# Designing a minibinder for a bacterial peroxiredoxin

The target is a bacterial thioredoxin-dependent peroxiredoxin.

Target sequence: MTLLNPGDQFPSLTIALPGGDELDLPDTLAGHYGVVLVYRGSWCPYCNAQLRAFQRDLDKLAQLDVRVVALSVDDEATTRATIDKHHLTFPVGYGADAGAVSKMIGSFVNPEPEYLQSTGFVLDPEGKVIVSVYSSGAIGRLVPEDVAGLIRYVRDH

Starting minibinder sequence: EKEEYKVILQFDGHTFELEYTEDDENLEEKVEEKLEELEKSADPDIYNFFRRVFMRILKEHFKR

Structure prediction before any mutation:
């Protein structure tokens, strides 16, 4: 797998959404700053806390012209339950192929059970990476406060 | 043999890679040393971004 570095173009990644729609990253985020959250699954309390935190601050991030998407290997039903439980209003993709996604964006993979380890990106309006965070374990992820501070800096400089 | 974990954070041409085990007692020192080096070369806002992420990692590591 190859890590995405600052300045790299985020590759084309199609994310299935509950209900049958799809998102095409980075194009759907084009023209805005983007946060892409790869999370471990609905069983992960750190991931649930992360998703809730981004939902709490979503309006603040939108005022900074930041949009958020998330994705995991979870199936559609599990992902719909996560969205409902946390009242998430940003897109949350389901059914990611762990091996394929890892090959494209560099996320670590837990082999059994198979899932993507926590990975975060902040993208500029052209889909180029500003920040990447890769974790191979339970800790190490973006939170909205880090993103807000970073984007204020980038916008003013 | 204990399982090793990584966190890799990249921003503005800086890369901060941290390797640790679940029982790593020296993780605070590892983080502080790398942050001191970064502080000398990075814009304060860039430094603060790295510092927030890794101080949170330390808190979570020693809390569990």
């Amino acid at each position: 797998m190859t890590l995405l570095n600052p300045g790299d173009q985020f590759p084309s990644l199609t994310i299935a959404l509950p209900g049958g729609d799809e998102l095409d990253l980075p194009d759907t985020l084009a023209g805005h700053y983007g946060v892409v959250l790869v999370y471990r699954g609905s069983w992960c309390p750190y991931c649930n806390a992360q998703l809730r935190a981004f939902q709490r601050d979503l309006d603040k991030l939108a005022q900074l012209d930041v949009r958020v998407v998330a994705l995991s290997v979870d199936d559609e039903a599990t992902t719909r339950a996560t969205i409902d439980k946390h009242h998430l209003t940003f897109p949350v993709g389901y059914g990611a192929d762990a091996g394929a996604v890892s090959k494209m964006i560099g996320s670590f993979v837990n082999p059994e059970p198979e899932y993507l380890q926590s990975t975060g990106f902040v993208l500029d309006p052209e889909g180029k990476v500003i920040v990447s965070v890769y974790s191979s374990g339970a800790i190490g992820r973006l939170v909205p406060e880090d993103v807000a501070g970073l984007i204020r800096y980038v916008r003013d400089h | 043999e204990k399982e090793e974990y990584k966190v890799i954070l990249q921003f503005d041409g800086h890369t901060f890679e941290l390797e640790y085990t679940e029982d790593d007692e020296n993780l605070e020192e590892k983080v502080e040393e790398k942050l001191e080096e970064l502080e000398k070369s990075a814009d304060p806002d860039i430094y603060n971004f790295f510092r927030r992420v890794f101080m949170r990692i330390l808190k979570e590591h020693f809390k569990r």

All structures and binding outcomes described here come from computation, and none has been measured.

## The binder's strands and second helix

The first mutant combines F11M, Y20M and F49L. In the parent sequence, the best design so far, F11 on the first strand rests against target I130, V131 and L150. Y20 on the second strand meets target I139, and F49 on the second helix covers target V131, D146 and L150.

Computed binding goes down. M11 loses I130, M20 has no lasting contact, and L49 keeps only L150. The aromatic rings probably cover this largely hydrophobic surface better than their replacements, although the loss cannot be assigned to any one mutation.

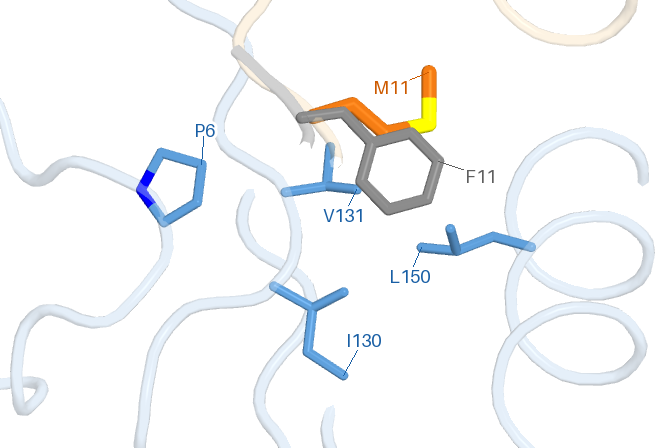
F11M near target P6, I130, V131 and L150, with the old side chain in gray, the new one in orange and target residues in blue. Here and below, any dashes link polar atoms that lie close in one sampled model; the text goes by what most predictions agree on, which may be fewer bonds.

Q10M changes a first-strand glutamine that hydrogen-bonds to target N5, S132 and the backbone of L4, and lies against N5 and P6. Predicted affinity is about the same, so Q10 stays. Methionine gives up the side-chain hydrogen bonds but touches target L3, N5, P6 and Y134, and the backbone bond to S132 survives. Nonpolar contact appears to compensate for the lost polar bonds.

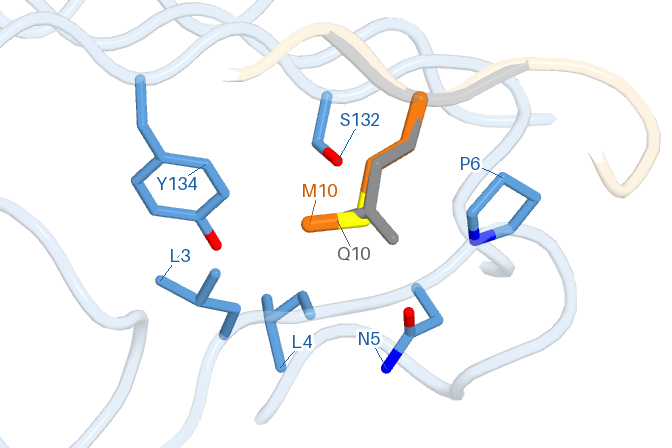
Q10M among target L3, L4, N5, P6, S132 and Y134.

## The binder's C-terminal end

E60D shortens an acidic side chain on the second helix that leans against target Y46 and I139. Computed binding hardly moves, and the parent sequence is retained. Aspartate reaches the same residues, suggesting that the extra length is unnecessary. Elsewhere, binder R52 gains a salt bridge to target D146, while binder R56 loses its hydrogen bond to the backbone of target R141.

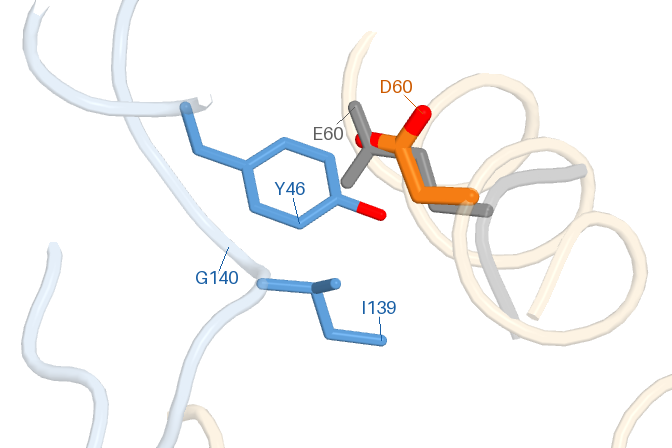
E60D beside target Y46, I139 and G140.

R64L replaces the binder's last residue, which only grazes target Y46. The mutant is predicted to bind about as well as the parent sequence and is not adopted. Leucine finds no stable partner, so this position probably lies too far out to matter much.

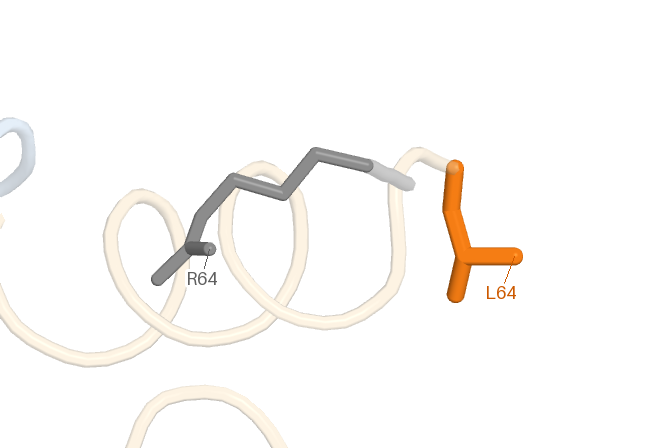
R64L, with the old binder laid onto the new pose and no target residue near enough to draw.

## The first strand and its surroundings

The next mutant carries Q10D, D45W and I57Y. Binder Q10 makes its hydrogen bonds near the target's N-terminus, while on the second helix D45 touches target Y153 and I57 touches target I139 and G140.

Predicted affinity is essentially unchanged, and none of these mutations is kept. D10 retains only P6 and the backbone bond to S132. W45 adds target G149, Y57 keeps the isoleucine's partners, and binder I8 loses target L3 and F108. Gains and losses may cancel.

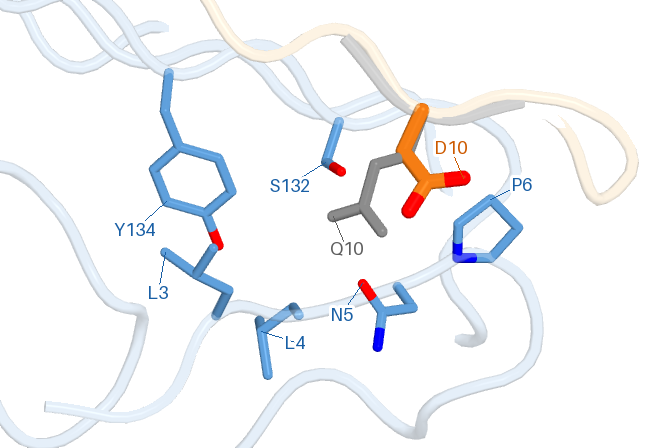
Q10D with target L3, L4, N5, P6, S132 and Y134.

Y5T, Q10L and R64M are then tested together. Binder Y5, on the first strand, lies over target G137, Q10 bonds to target L4, N5 and S132, and R64 brushes target Y46.

The combination is predicted to impair binding. T5 only skims target S135 to G137, L10 touches N5, P6, S132 and Y134, and M64 has no persistent contact. Binder Y20 also parts from target I139. Since positions 10 and 64 have tolerated other hydrophobic residues, removal of the Y5 ring is a plausible but unproven cause.

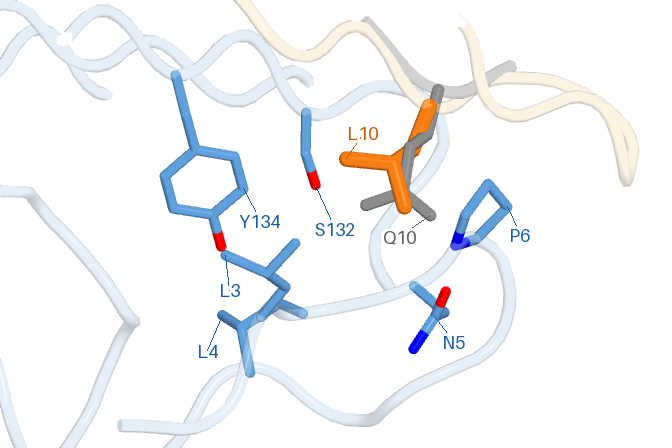
Q10L with target L3, L4, N5, P6, S132 and Y134.

V7I, Q10M and F11Y all fall on the first strand. In the parent sequence, V7 meets target G140, Q10 bonds to target L4, N5 and S132, and F11 sits against target I130, V131 and L150.

Computed binding goes up, and this mutant becomes the parent sequence. I7 reaches I139 as well as G140, M10 again spreads over L3, N5, P6 and Y134, and Y11 keeps the phenylalanine's partners. Binder R52 also pairs with target D146. Q10M alone was neutral, so the gain may come from the other mutations or from the combination. The longer nonpolar reach of I7 is one candidate.

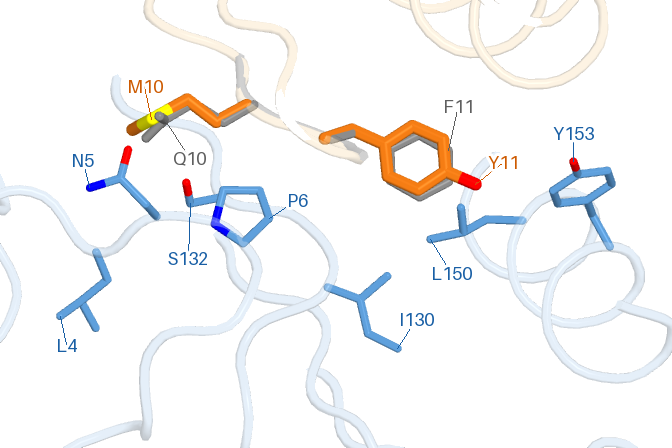
Q10M and F11Y amid target L4, N5, P6, I130, S132, L150 and Y153.

The following mutant introduces K6H, M10Q and Y20L. Binder K6 hydrogen-bonds through its backbone to target S136, M10 covers target L3, N5, P6 and Y134, and Y20 contacts target I139.

Predicted affinity is much lower. H6 preserves the backbone bonds and adds target F108, and Q10 recovers its original hydrogen bonds, but L20 loses hold of the target. Loss of the contact between Y20 and I139 also accompanied both earlier declines. This makes it a likely contributor, though no mutant isolates it.

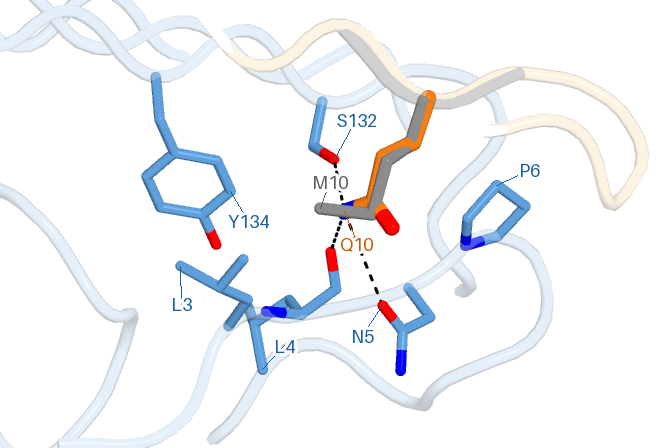
M10Q among target L3, L4, N5, P6, S132 and Y134.

## Around target L150 and Y153

D43F alters a binder loop residue that, in the current parent sequence, hydrogen-bonds to target Y153. This mutation is expected to hurt binding. Phenylalanine cannot make that hydrogen bond and forms no reliable contact in its place. A small polar group seems better suited to this edge of the interface than a hydrophobic ring.

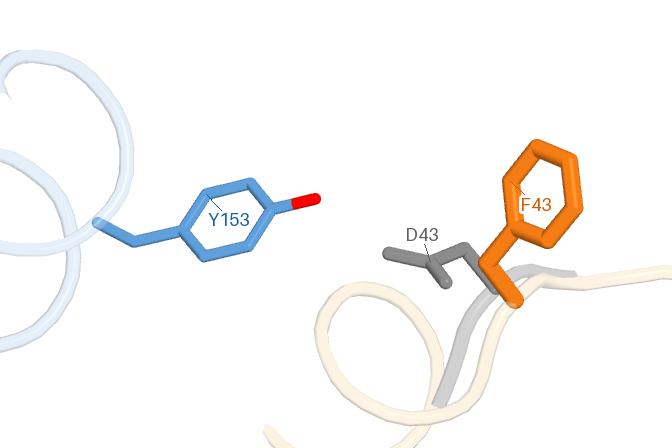
D43F beside target Y153.

F49Q puts an amide in place of the helical ring that covers target V131, D146 and L150. Computed binding goes down sharply. Q49 makes only glancing contact with target G149, L150 and Y153. Binder L9 also loses target V133, and the salt bridge from binder R52 to target D146 disappears. A flexible polar side chain is probably a poor substitute for a broad nonpolar face over valine and leucine.

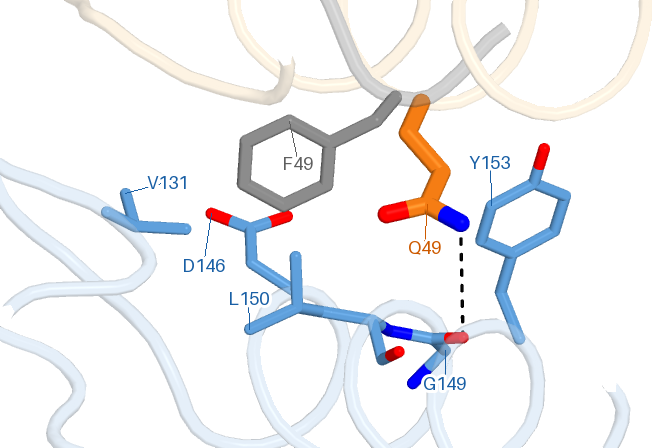
F49Q near target V131, D146, G149, L150 and Y153.

K6R, Y11F and D12S come next. Binder K6 holds target S136 through its backbone, Y11 lies against target I130, V131 and L150, and the loop residue D12 lightly brushes target P6 and I130.

The mutant is predicted to bind much like the parent sequence, which stays in place. R6 and S12 behave like the residues they replace, while F11 keeps the tyrosine's contacts and adds target Y153. The hydroxyl of Y11 therefore seems dispensable.

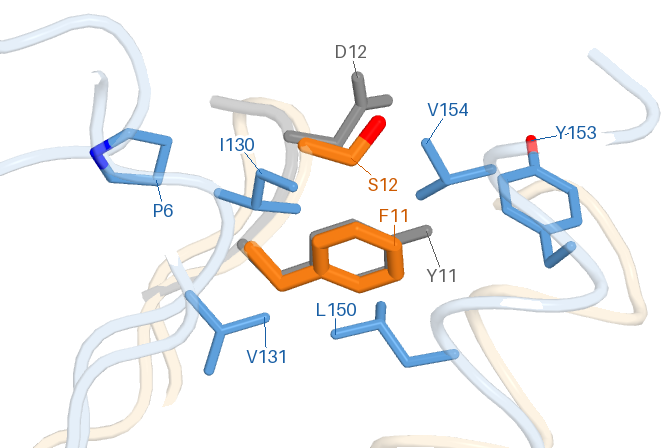
Y11F and D12S near target P6, I130, V131, L150, Y153 and V154.

Another mutant joins I8M, Y11W and I57V. On the first strand, I8 touches target F108 and shares a backbone bond with target Y134, and Y11 covers target I130, V131 and L150. On the helix, I57 meets target I139 and G140.

Computed binding stays level, so the mutations are dropped. M8 adds side-chain contact with L3 and Y134, and W11 extends to Y153. However, V57 loses G140, and binder M10 loses target L3 and N5. Position 11 apparently has room for a larger ring, with no net benefit in this combination.

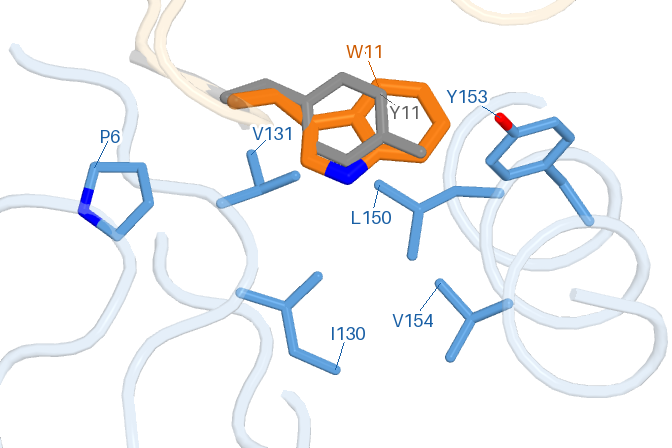
Y11W with target P6, I130, V131, L150, Y153 and V154.

F49L, part of the first mutant, now appears alone, replacing the ring that spans target V131, D146 and L150. Predicted affinity is lower. Leucine again keeps only L150. It costs less than glutamine did, which suggests that hydrophobic character helps here but that the ring's size and shape are also needed to span the patch.

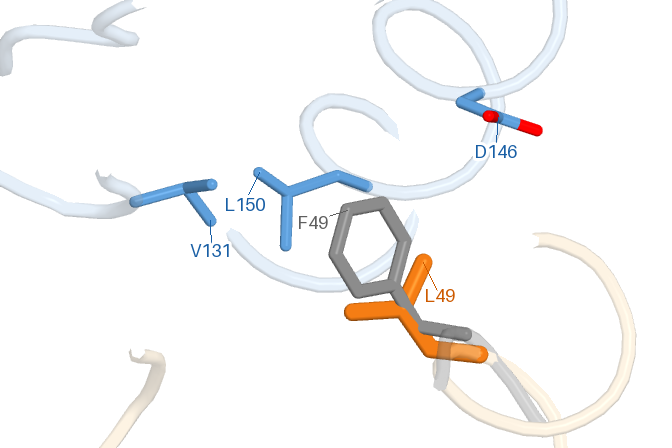
F49L beside target V131, D146 and L150.

## Along the target loop from S136 to V143

K6R is also tested alone, at a position whose backbone hydrogen-bonds to target S136. It is expected neither to help nor to hurt, and lysine is retained. Arginine makes the same bonds, as is reasonable for an interaction that uses the binder's main chain.

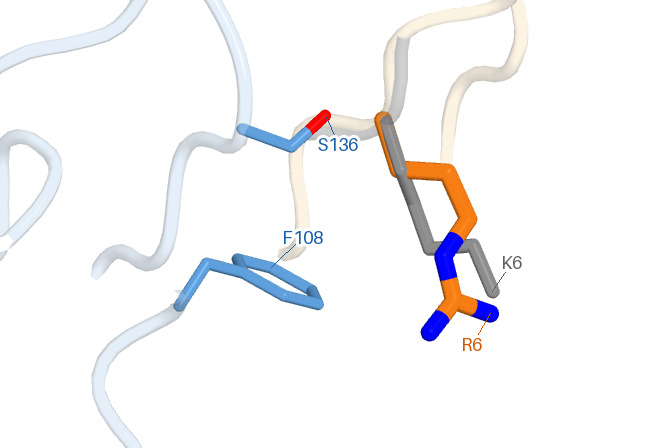
K6R near target F108 and S136.

E4A, Y5F and R56A form the next mutant. Binder E4, in the opening loop, is in marginal contact with target S136, and Y5 lies over target G137. R56, on the second helix, rests against target V143 and forms a salt bridge with target D146.

This mutant is predicted to bind worse. A4 has no lasting contact, F5 still covers G137, and A56 scarcely reaches V143 or D146. Losing the arginine's charge and long aliphatic stem is the likeliest cause, although the other mutations may contribute.

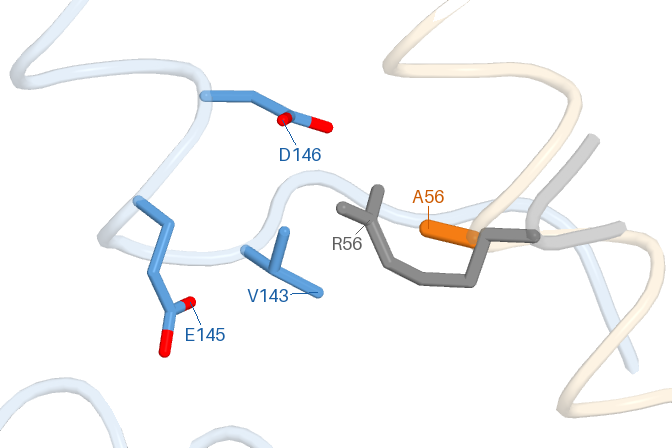
R56A near target V143, E145 and D146.

V53F enlarges a residue on the second helix that makes only faint contact with target D146. It is predicted to improve binding and is carried forward. The ring settles against target V133, G140 and R141, while binder L9 gives up V133 and binder I57 gives up G140. Phenylalanine probably fills space that valine left open, covering this surface better than those neighbors did.

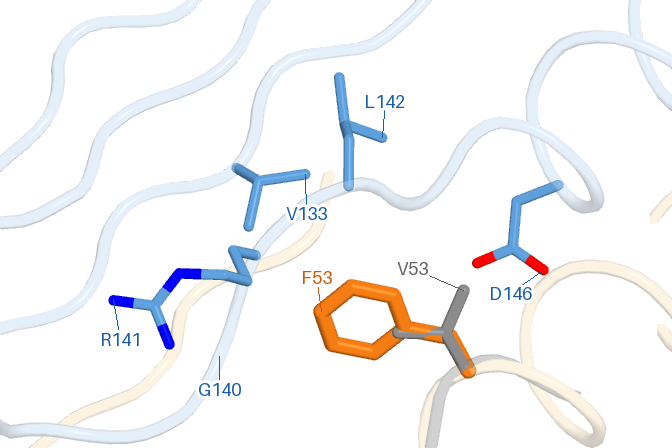
V53F among target V133, G140, R141, L142 and D146.

## The resulting design

The best design carries V7I, Q10M, F11Y and V53F. Its interface is modelled with confidence, and its predicted affinity is much higher than that of the starting design.

Final sequence: EKEEYKIILMYDGHTFELEYTEDDENLEEKVEEKLEELEKSADPDIYNFFRRFFMRILKEHFKR

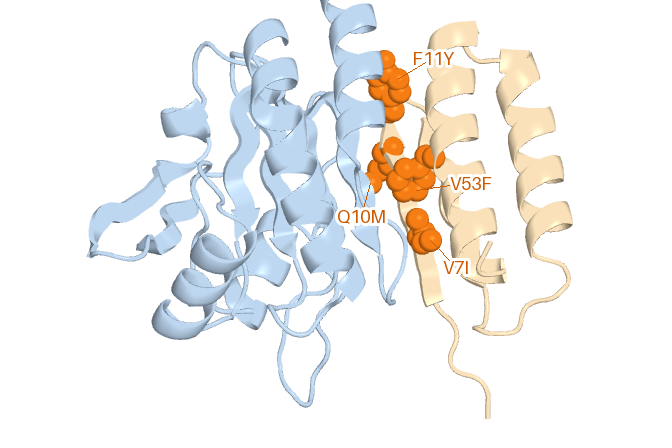
The whole final complex, with the target in pale blue, the binder in pale orange and side chains that differ from the start as orange spheres.

## What this target wants from a binder

The predictions favor a binder strand whose backbone pairs with target S132, Y134 and S136, through binder positions 10, 8 and 6. Side chains along it have some latitude: lysine or arginine serves at 6, and glutamine or methionine at 10. Isoleucine at 7 and an aromatic residue at 11 appear to suit the nonpolar surfaces around target I139 and L150, respectively.

The clearest predicted preferences are on the helix, for phenylalanine at 49 over target V131 and L150, and phenylalanine at 53 against target V133, G140 and R141. Aspartate at 43, within bonding reach of target Y153, is favored over phenylalanine. Evidence from combined mutations also supports keeping a ring at 5 over target G137, tyrosine at 20 against target I139, and arginine at 56 opposite target D146.

The predictions argue against making these aromatic residues smaller or replacing F49 with a polar residue. They show no gain from hydrophobic side chains at the outlying positions 43 and 64, and favor added bulk where it can lie directly against the target, as at 53.